# Designing a nanobody against the helix-and-strand face of a DUF2188 domain protein

The target is a DUF2188 domain-containing protein from Candidatus Peregrinibacteria; the chain used here may be only one domain of it.

Target sequence: MWFKCTPQRFVSHRKHDDKWIVKLAGAQRAAAVTEKKVDAVDIGRDIARRNKEELVIKDMKGRIQQKDSYGHDPRNISG

The binder is a nanobody (VHH), numbered sequentially along the chain rather than by an antibody scheme.

Starting binder: DVQLQASGGGSVQAGGSLRLSCVASQNLPDNAVLGWYRQVPGSQRERVALIHFDFKKYAGSVEGRFTISRDNAKNSIYLQMNNLKPEDSAVYYCRANDDNSYWGQGTQVTVSS

In silico complex, binder last:
């Protein structure tokens, strides 16, 4: 049985303009572009939580620094 | 391309309040990531606040004092600035955070001791 992976939302550094981008794996356009990494991470987390994605944060060298899965949203559990 | 125009600046004594407004020239997408920025001459623009749907983020120096909000019907975002300090003096700009965004004219905020 094949299991599909959770969609991945990347936060990565774009070298030519020294910006940070938030982009879904395979997408052509970024969902957000920010000057600071921390802002891209916070926006990316918000999007990943809403869409039940995995947030993948890369460092300036393009290496994966952190992965956070948001397949479960506590607000969806509230009773 | 959408152009965003900031207004509502002025001079105020420390401890005072101002409310900035920013209106877009065209309808903003509901999912736009929007922000307020400020700049002192000779420095880079600094992010003051971001909004995306009900998600809001602030610079640490303004947290608890500034509130960003959005009115989609008016194509506008706002920045309520309370307990203003001289360090908040700057030109304030609003912008969409995407590849095609552009800096419009800002609005001057001046806070006296």
């Amino acid at each position: 049985m094949w299991f599909k992976c959770t969609p991945q939302r990347f936060v990565s550094h774009r070298k030519h303009d020294d910006k940070w981008i938030v982009k879904l794996a395979g997408a052509q356009r970024a969902a957000a572009v920010t000057e600071k990494k921390v802002d891209a991470v916070d926006i990316g987390r918000d999007i990943a939580r809403r869409n039940k994605e995995e947030l993948v944060i890369k460092d300036m060298k393009g290496r994966i620094q952190q992965k956070d899965s948001y397949g479960h949203d506590p607000r969806n559990i509230s009773g | 391309d959408v152009q965003l125009q900031a207004s509502g600046g002025g001079s105020v004594q420390a401890g005072g309040s101002l409310r900035l407004s920013c209106v877009a020239s065209q309808n903003l997408p509901d999912n736009a990531v929007l922000g307020w920025y400020r700049q002192v001459p000779g420095s880079q623009r600094e992010r003051v606040a971001l909004i995306h749907f009900d998600f809001k983020k602030y610079a640490g120096s303004v947290e608890g004092r500034f509130t960003i909000s959005r009115d989609n019907a008016k194509n506008s975002i706002y920045l309520q600035m309370n307990n203003l300090k001289p360090e908040d003096s700057a030109v304030y700009y609003c912008r969409a955070n995407d590849d095609n965004s552009y800096w419009g004219q800002g609005t001057q905020v001046t806070v006296s001791s």

All structures here are computed models, and every effect on binding is likewise a calculated interface score, not a lab result.

## The site and the starting contacts

The target offers helical residues between Val38 and Arg50, rich in acids (Asp39, Asp42, Asp46) around a greasy Ile43. Beside them lies a strand, Ala31 to Thr34, with basic Arg14, Lys19 and Arg29 nearby. In the starting model, the binder's CDR2 covered the helical side, Val33 of CDR1 sat against Ala32 and Ile43, and CDR3 reached the strand and its charged neighbours. Framework Arg47 paired with Asp39.

## CDR2 over the helical residues

Round one was a single replacement, Phe55 to Thr. Phe55, in CDR2, lay against the target's Asp42, Ile43 and Asp46. The Phe55 to Thr variant's predicted binding to the target underperformed the incumbent, so the starting design stayed. The model no longer placed the complex reliably. Threonine is smaller and has no aromatic ring, which probably cost contact with Ile43.

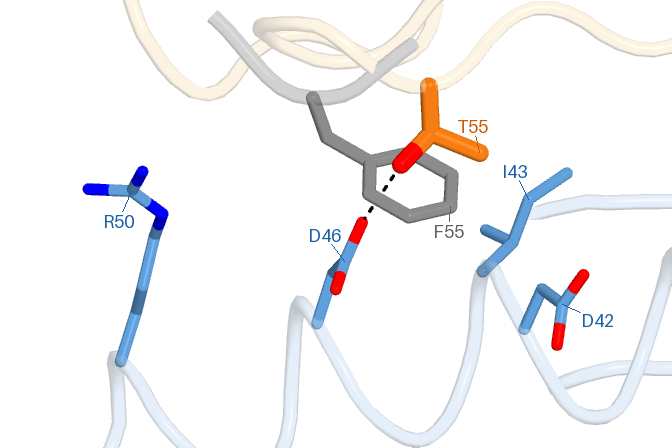
Phe55 to Thr near target residues Asp42, Ile43, Asp46 and Arg50, with the old side chain gray, the new one orange and the target blue. Only one of the repeated predictions is pictured each time, with dashes for its possible hydrogen bonds; some don't hold up in repeat predictions, and the text doesn't count them.

Round two combined Asp54 to Ser, Phe55 to Val and Asp98 to Trp. Asp54 had a salt bridge with the target's Arg50, Phe55 had the contacts just described, and Asp98 in CDR3 only grazed Val33 of the target. If we introduced all three, what we saw was looser predicted binding, and the incumbent stood. No dependable pose came back, so the blame can't be divided, though valine, like threonine, gives up the aromatic ring.

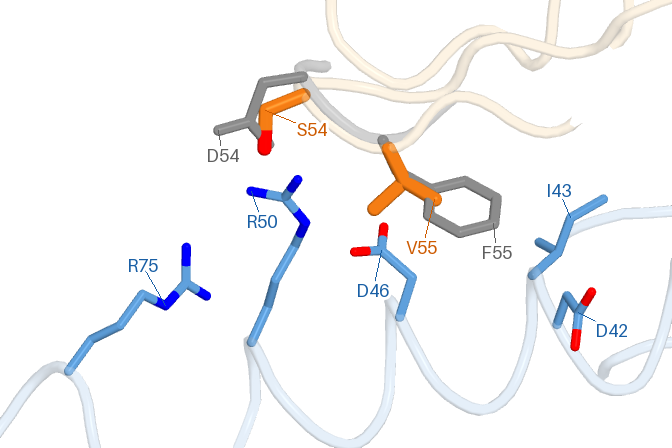
Phe55 to Val and Asp54 to Ser, laid onto the earlier design's pose, near target residues Asp42, Ile43, Asp46, Arg50 and Arg75.

Round three was Leu50 to Ile. Leu50 sat against the target's Asp39 and Ile43. For this variant, binding to the target probably deteriorated, according to the model, and the incumbent was kept. Its placement was uncertain too. The two side chains match in size and greasiness, so the likelier issue is shape: isoleucine branches closer to the backbone.

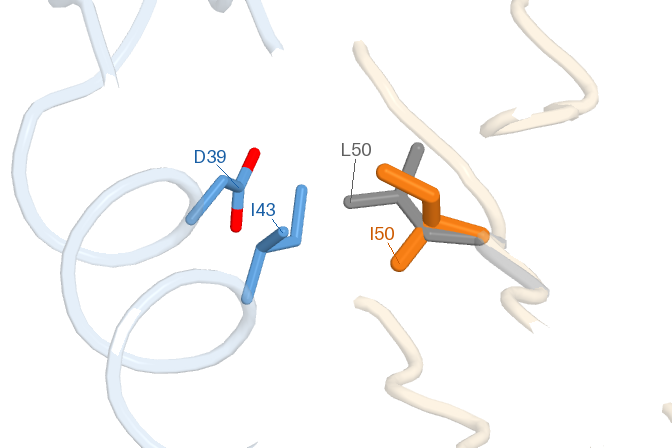
Leu50 to Ile, laid onto the earlier design's pose, near target residues Asp39 and Ile43.

## Val33 and His52, facing Ala32, Ile43 and Ile47

Round four joined Val33 to Trp, Phe55 to Met and Asp99 to Asn. The binder's Val33 touched Ala32 and Ile43, Phe55 covered the helical residues, and Asp99 in CDR3 formed a salt bridge with the target's Arg14. With these in place, the binder was predicted to underperform the incumbent, which carried on unchanged. The new contacts could not be trusted. Asparagine has no charge to offer Arg14, one plausible loss among three that can't be separated.

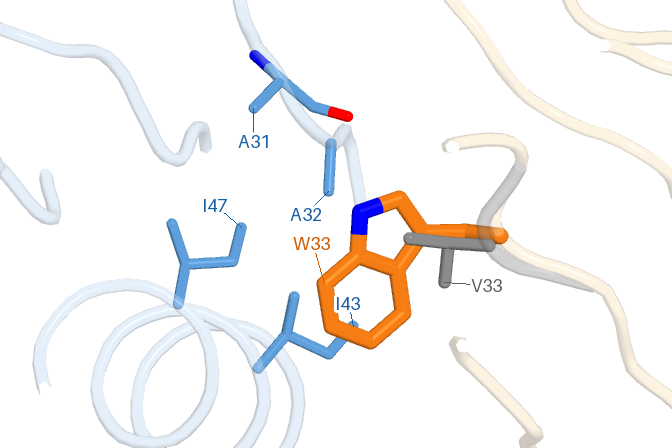
Val33 to Trp, laid onto the earlier design's pose, near target residues Ala31, Ala32, Ile43 and Ile47.

Round five was His52 to Arg. His52, in CDR2, hydrogen-bonded to the target's Asp46 and rested on Ile47. Our model estimated that His52 to Arg diminished binding, so the histidine remained. The complex was not confidently positioned. An arginine near Asp46 looks attractive on charge alone; perhaps its extra length did not fit.

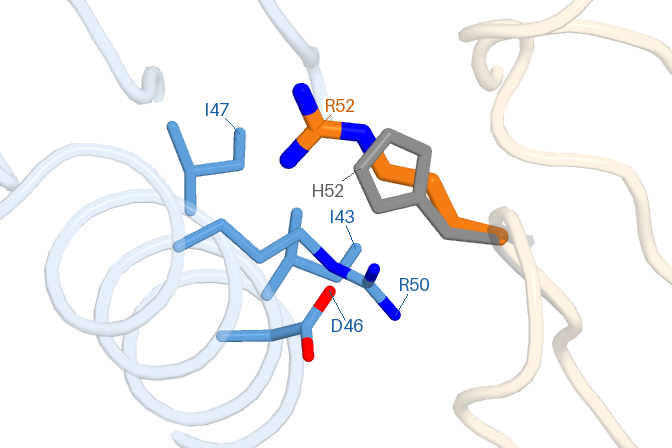
His52 to Arg, laid onto the earlier design's pose, near target residues Ile43, Asp46, Ile47 and Arg50.

Round six was His52 to Trp, at the same spot against Asp46 and Ile47. The predicted binding of the His52 to Trp variant underperformed the incumbent, and histidine was retained again. Once more the modelled position was unreliable. Tryptophan is also bulkier than histidine, so limited room would account for both results here.

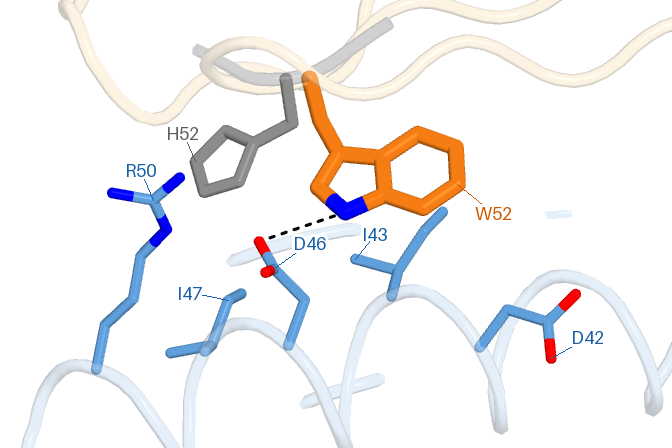
His52 to Trp near target residues Asp42, Ile43, Asp46, Ile47 and Arg50.

## CDR2 and CDR3 changed together

Round seven brought Leu50 to Gln, Asn97 to Glu and Asp98 to Asn. Leu50 lay on Asp39 and Ile43, Asn97 in CDR3 shared a backbone-to-backbone hydrogen bond with the target's Val33, and Asp98 made only slight contact there. If we introduced this trio, what we saw was looser predicted binding, and none of it was carried forward. The model settled on no clear arrangement. Glutamine is more polar than leucine, a poorer match for Ile43, but the other two changes may have contributed.

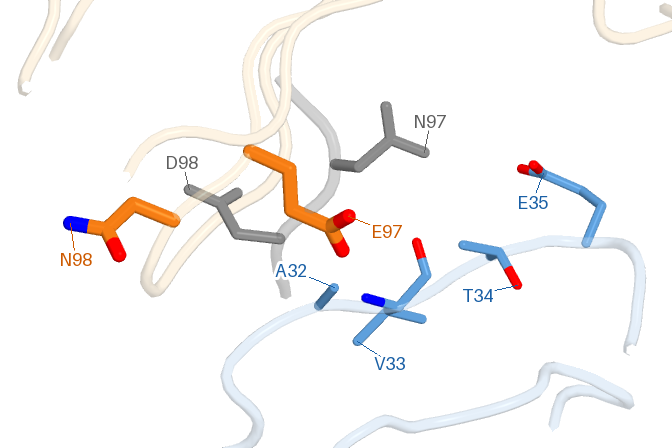
Asn97 to Glu and Asp98 to Asn, laid onto the earlier design's pose, near target residues Ala32, Val33, Thr34 and Glu35.

Round eight was Phe55 to Asn, alone, at the position covering Asp42, Ile43 and Asp46. For the Phe55 to Asn variant, binding to the target probably deteriorated in the model's view, leaving the incumbent in place. Its contacts could not be read with confidence. A small polar side chain would be expected to cover Ile43 less well than a phenyl ring.

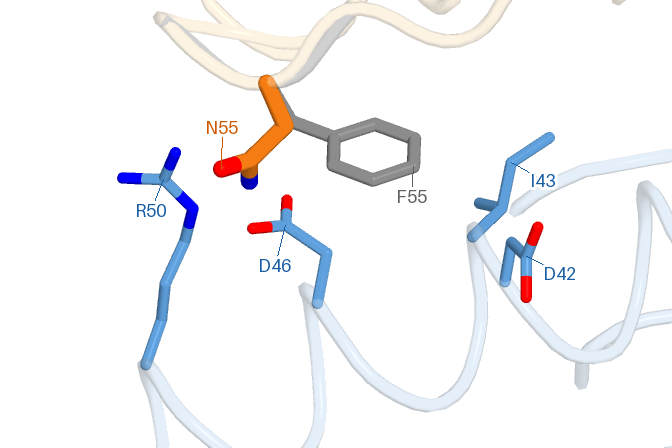
Phe55 to Asn, laid onto the earlier design's pose, near target residues Asp42, Ile43, Asp46 and Arg50.

Round nine made three replacements: Leu50 to Lys, Phe53 to Tyr and Asp99 to Tyr. Leu50 touched Asp39 and Ile43, Phe53 in CDR2 lay against Arg50, and Asp99 paired with Arg14. With them in place, the binder was predicted to underperform the incumbent, which was kept. The pose was again doubtful. Tyrosine cannot supply the negative charge that faced Arg14, though this set does not show which change mattered most.

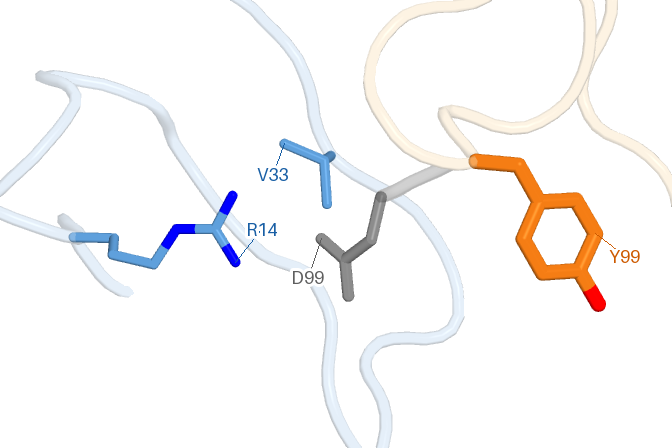
Asp99 to Tyr, laid onto the earlier design's pose, near target residues Arg14 and Val33.

Round ten took Leu50 to Ser, Phe53 to Asp and Asp54 to Gly. These touched Asp39 and Ile43, Arg50, and Arg50 again, the last through a salt bridge. Our model estimated that the combination diminished binding, so all three original residues stayed. No trustworthy interface emerged. Serine and glycine both shed side-chain bulk, which may have thinned the contact.

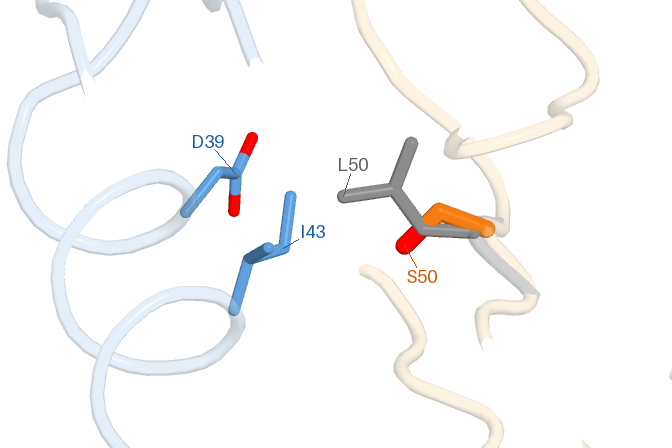
Leu50 to Ser, laid onto the earlier design's pose, near target residues Asp39 and Ile43.

Round eleven grouped Leu50 to His, Asp54 to Glu and Lys57 to Ser. Besides the contacts already given for Leu50 and Asp54, Lys57 in CDR2 formed salt bridges with the target's Asp39 and Asp42. The predicted binding of this variant underperformed the incumbent, which went forward as before. The modelled complex lacked a firm position. Serine carries no positive charge for the two aspartates, a likely but unisolated cost.

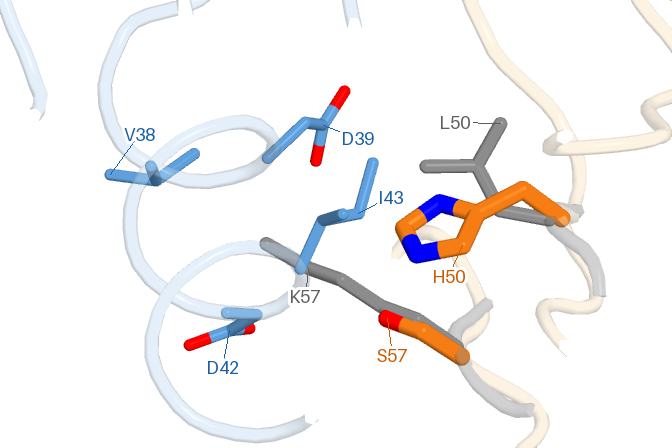
Lys57 to Ser and Leu50 to His, laid onto the earlier design's pose, near target residues Val38, Asp39, Asp42 and Ile43.

## CDR1 beside Arg29 and Ala31

Round twelve combined Pro29 to Ala, Asn31 to His and Asp54 to Ser. Pro29 and Asn31, both in CDR1, had no steady contact with the target; Asp54 had its salt bridge with Arg50. If we introduced these three, what we saw was much tighter predicted binding, and the variant became the incumbent. His31 now lay against the target's Arg29 and Ala31, while Ser54 kept a hydrogen bond to Arg50. Elsewhere, the binder's Asn97 gained contact with Val33 and Ser101 a hydrogen bond to Lys19. The larger, aromatic histidine plausibly helped, but the trio shares the credit.

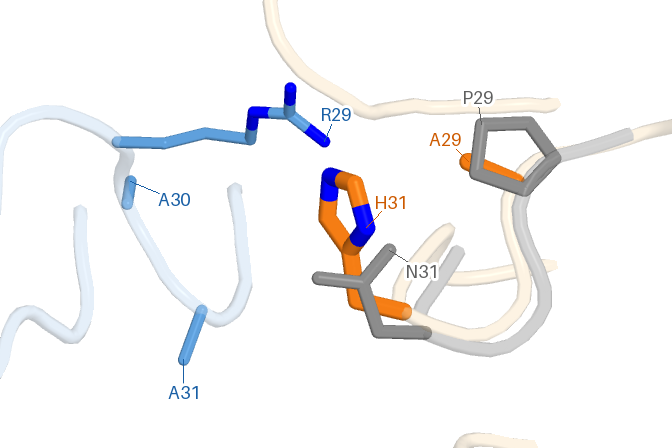
Asn31 to His and Pro29 to Ala, with the old binder laid onto the new pose, near target residues Arg29, Ala30 and Ala31.

Round thirteen applied Phe55 to Thr, Arg95 to Trp and Asp99 to Ser to this new incumbent. Phe55 still covered Asp42, Ile43 and Asp46. Arg95 in CDR3 had a salt bridge with the target's Glu35 despite like-charged Lys19 close by, and Asp99 now only brushed Arg14 and Arg29. For this variant, binding to the target probably deteriorated sharply, by the model's estimate, and round twelve's design stayed. Confidence in the pose was lost. Tryptophan cannot replace arginine's charge opposite Glu35, one possible cause among three.

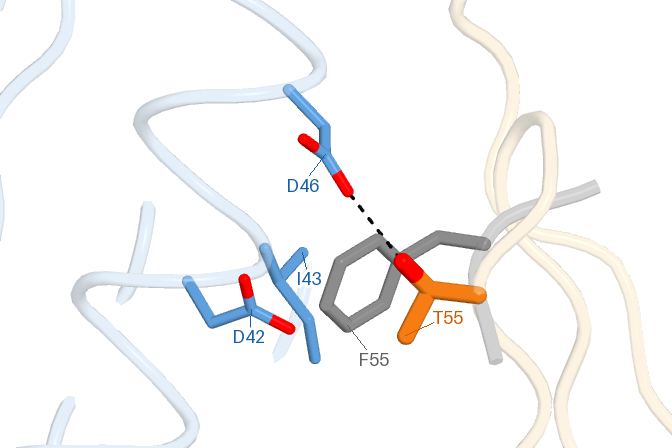
Phe55 to Thr near target residues Asp42, Ile43 and Asp46.

Round fourteen was His31 to Asp, at the residue lying against Arg29 and Ala31. With His31 to Asp in place, the binder was predicted to underperform the incumbent by a wide margin, so His31 was kept. The complex was no longer placed with confidence. Aspartate's charge is opposite to that of Arg29, so charge does not explain the drop; losing the aromatic ring may.

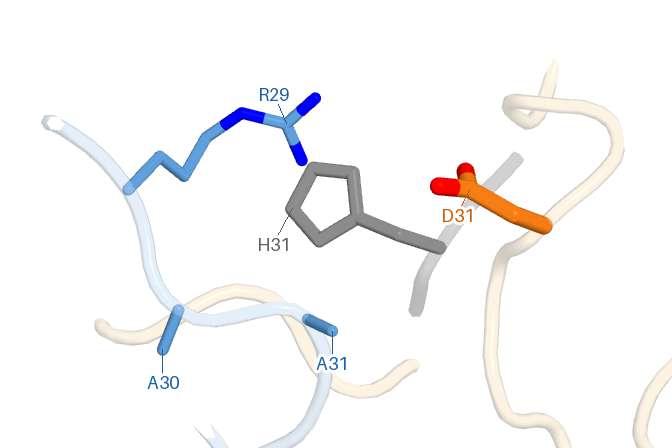
His31 to Asp near target residues Arg29, Ala30 and Ala31.

## Lys57 and the CDR3 edge

Round fifteen was Lys57 to Arg. Lys57 touched and paired with both Asp39 and Asp42. Our model estimated that Lys57 to Arg diminished binding, and lysine remained. This time the contacts were readable: Arg57 held Asp42 but no longer engaged Asp39. The positive charge was conserved, so the lost partner is the likely reason.

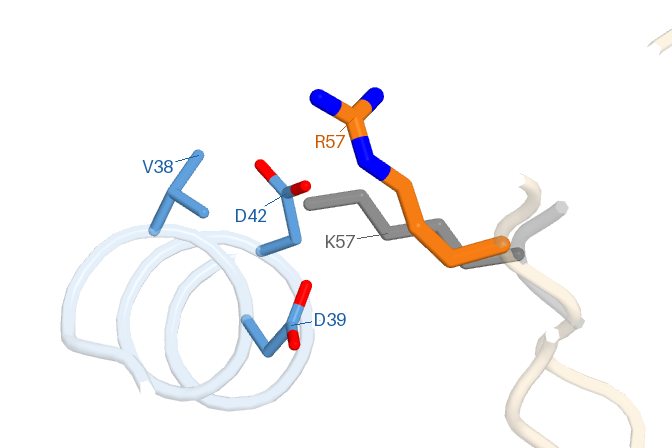
Lys57 to Arg near target residues Val38, Asp39 and Asp42.

Round sixteen was Asn97 to Leu. Asn97 hydrogen-bonded to the target's Lys19 and lay against its Val33. The Asn97 to Leu variant's predicted binding outperformed the incumbent, and leucine was carried forward. Leu97 covered Val33 and Thr34, and Asp99 regained its salt bridge with Arg14, while Ser101 lost its hydrogen bond to Lys19 and the binder's Val33 its contact with Thr34. A greasy side chain probably suits Val33 better than a polar one.

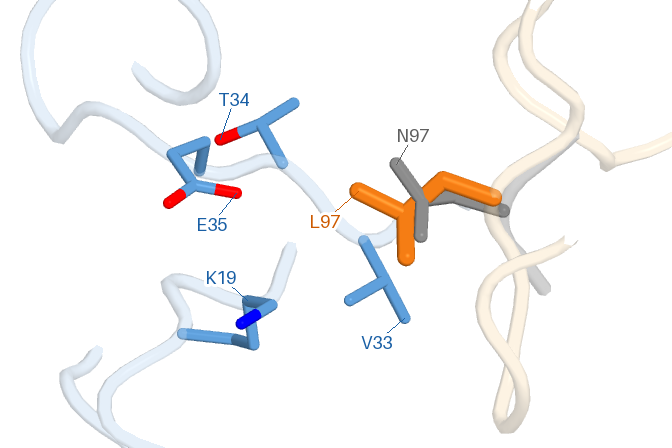
Asn97 to Leu near target residues Lys19, Val33, Thr34 and Glu35.

Round seventeen was Ser101 to Asp, in CDR3, where the serine no longer had a steady contact. If we introduced Ser101 to Asp, what we saw was tighter predicted binding, and it joined the incumbent. Asp101 only skimmed Lys19. Opposite charges may help at a distance, but so faint a contact does not fully explain the gain.

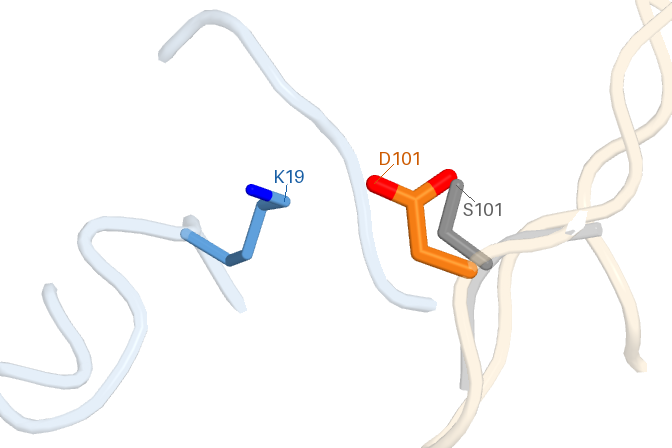
Ser101 to Asp near target residue Lys19.

That last variant was the overall best, predicted to bind far better than the start. It carries Pro29 to Ala, Asn31 to His, Asp54 to Ser, Asn97 to Leu and Ser101 to Asp.

Final binder: DVQLQASGGGSVQAGGSLRLSCVASQNLADHAVLGWYRQVPGSQRERVALIHFSFKKYAGSVEGRFTISRDNAKNSIYLQMNNLKPEDSAVYYCRALDDNDYWGQGTQVTVSS

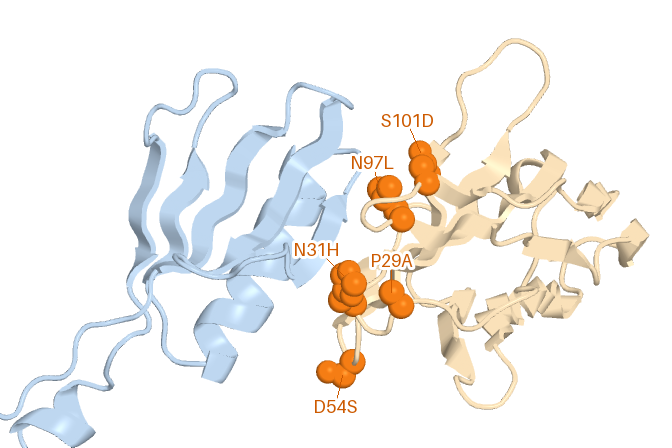
The whole final complex, with the target pale blue, the binder pale orange and the side chains that differ from the start as orange spheres.

## What this target wants from a binder

The predictions favor an aromatic Phe55 over Asp42, Ile43 and Asp46: threonine and asparagine each lost alone, and valine and methionine lost in company. Leu50 should stay too; even isoleucine lost, while polar or charged substitutes were tried only in losing combinations. His52 is best left alone, since larger arginine and tryptophan both lost. In the final model it contacts Ala31, Ala32 and Ile43.

For the acidic patch, they favor lysine at 57, which reaches both Asp39 and Asp42; arginine kept only one. Across the strand, a greasy Leu97 suits Val33 and Thr34, and His31 suits Arg29 and Ala31, where aspartate was heavily penalized. Near Arg50, Ser54 belongs to the best design but also appeared in a losing set, so its own value is unsettled.

Charge matching at the CDR3 edge looks sensible: Arg95 with Glu35, Asp99 with Arg14 and, more tentatively, Asp101 near Lys19. Replacements at 95 and 99 were never tested alone, so their separate worth remains open. What to avoid is trimming the CDR2 side chains that cover Ile43, or assuming that an opposite charge is enough: it rescued neither arginine at 52 nor aspartate at 31.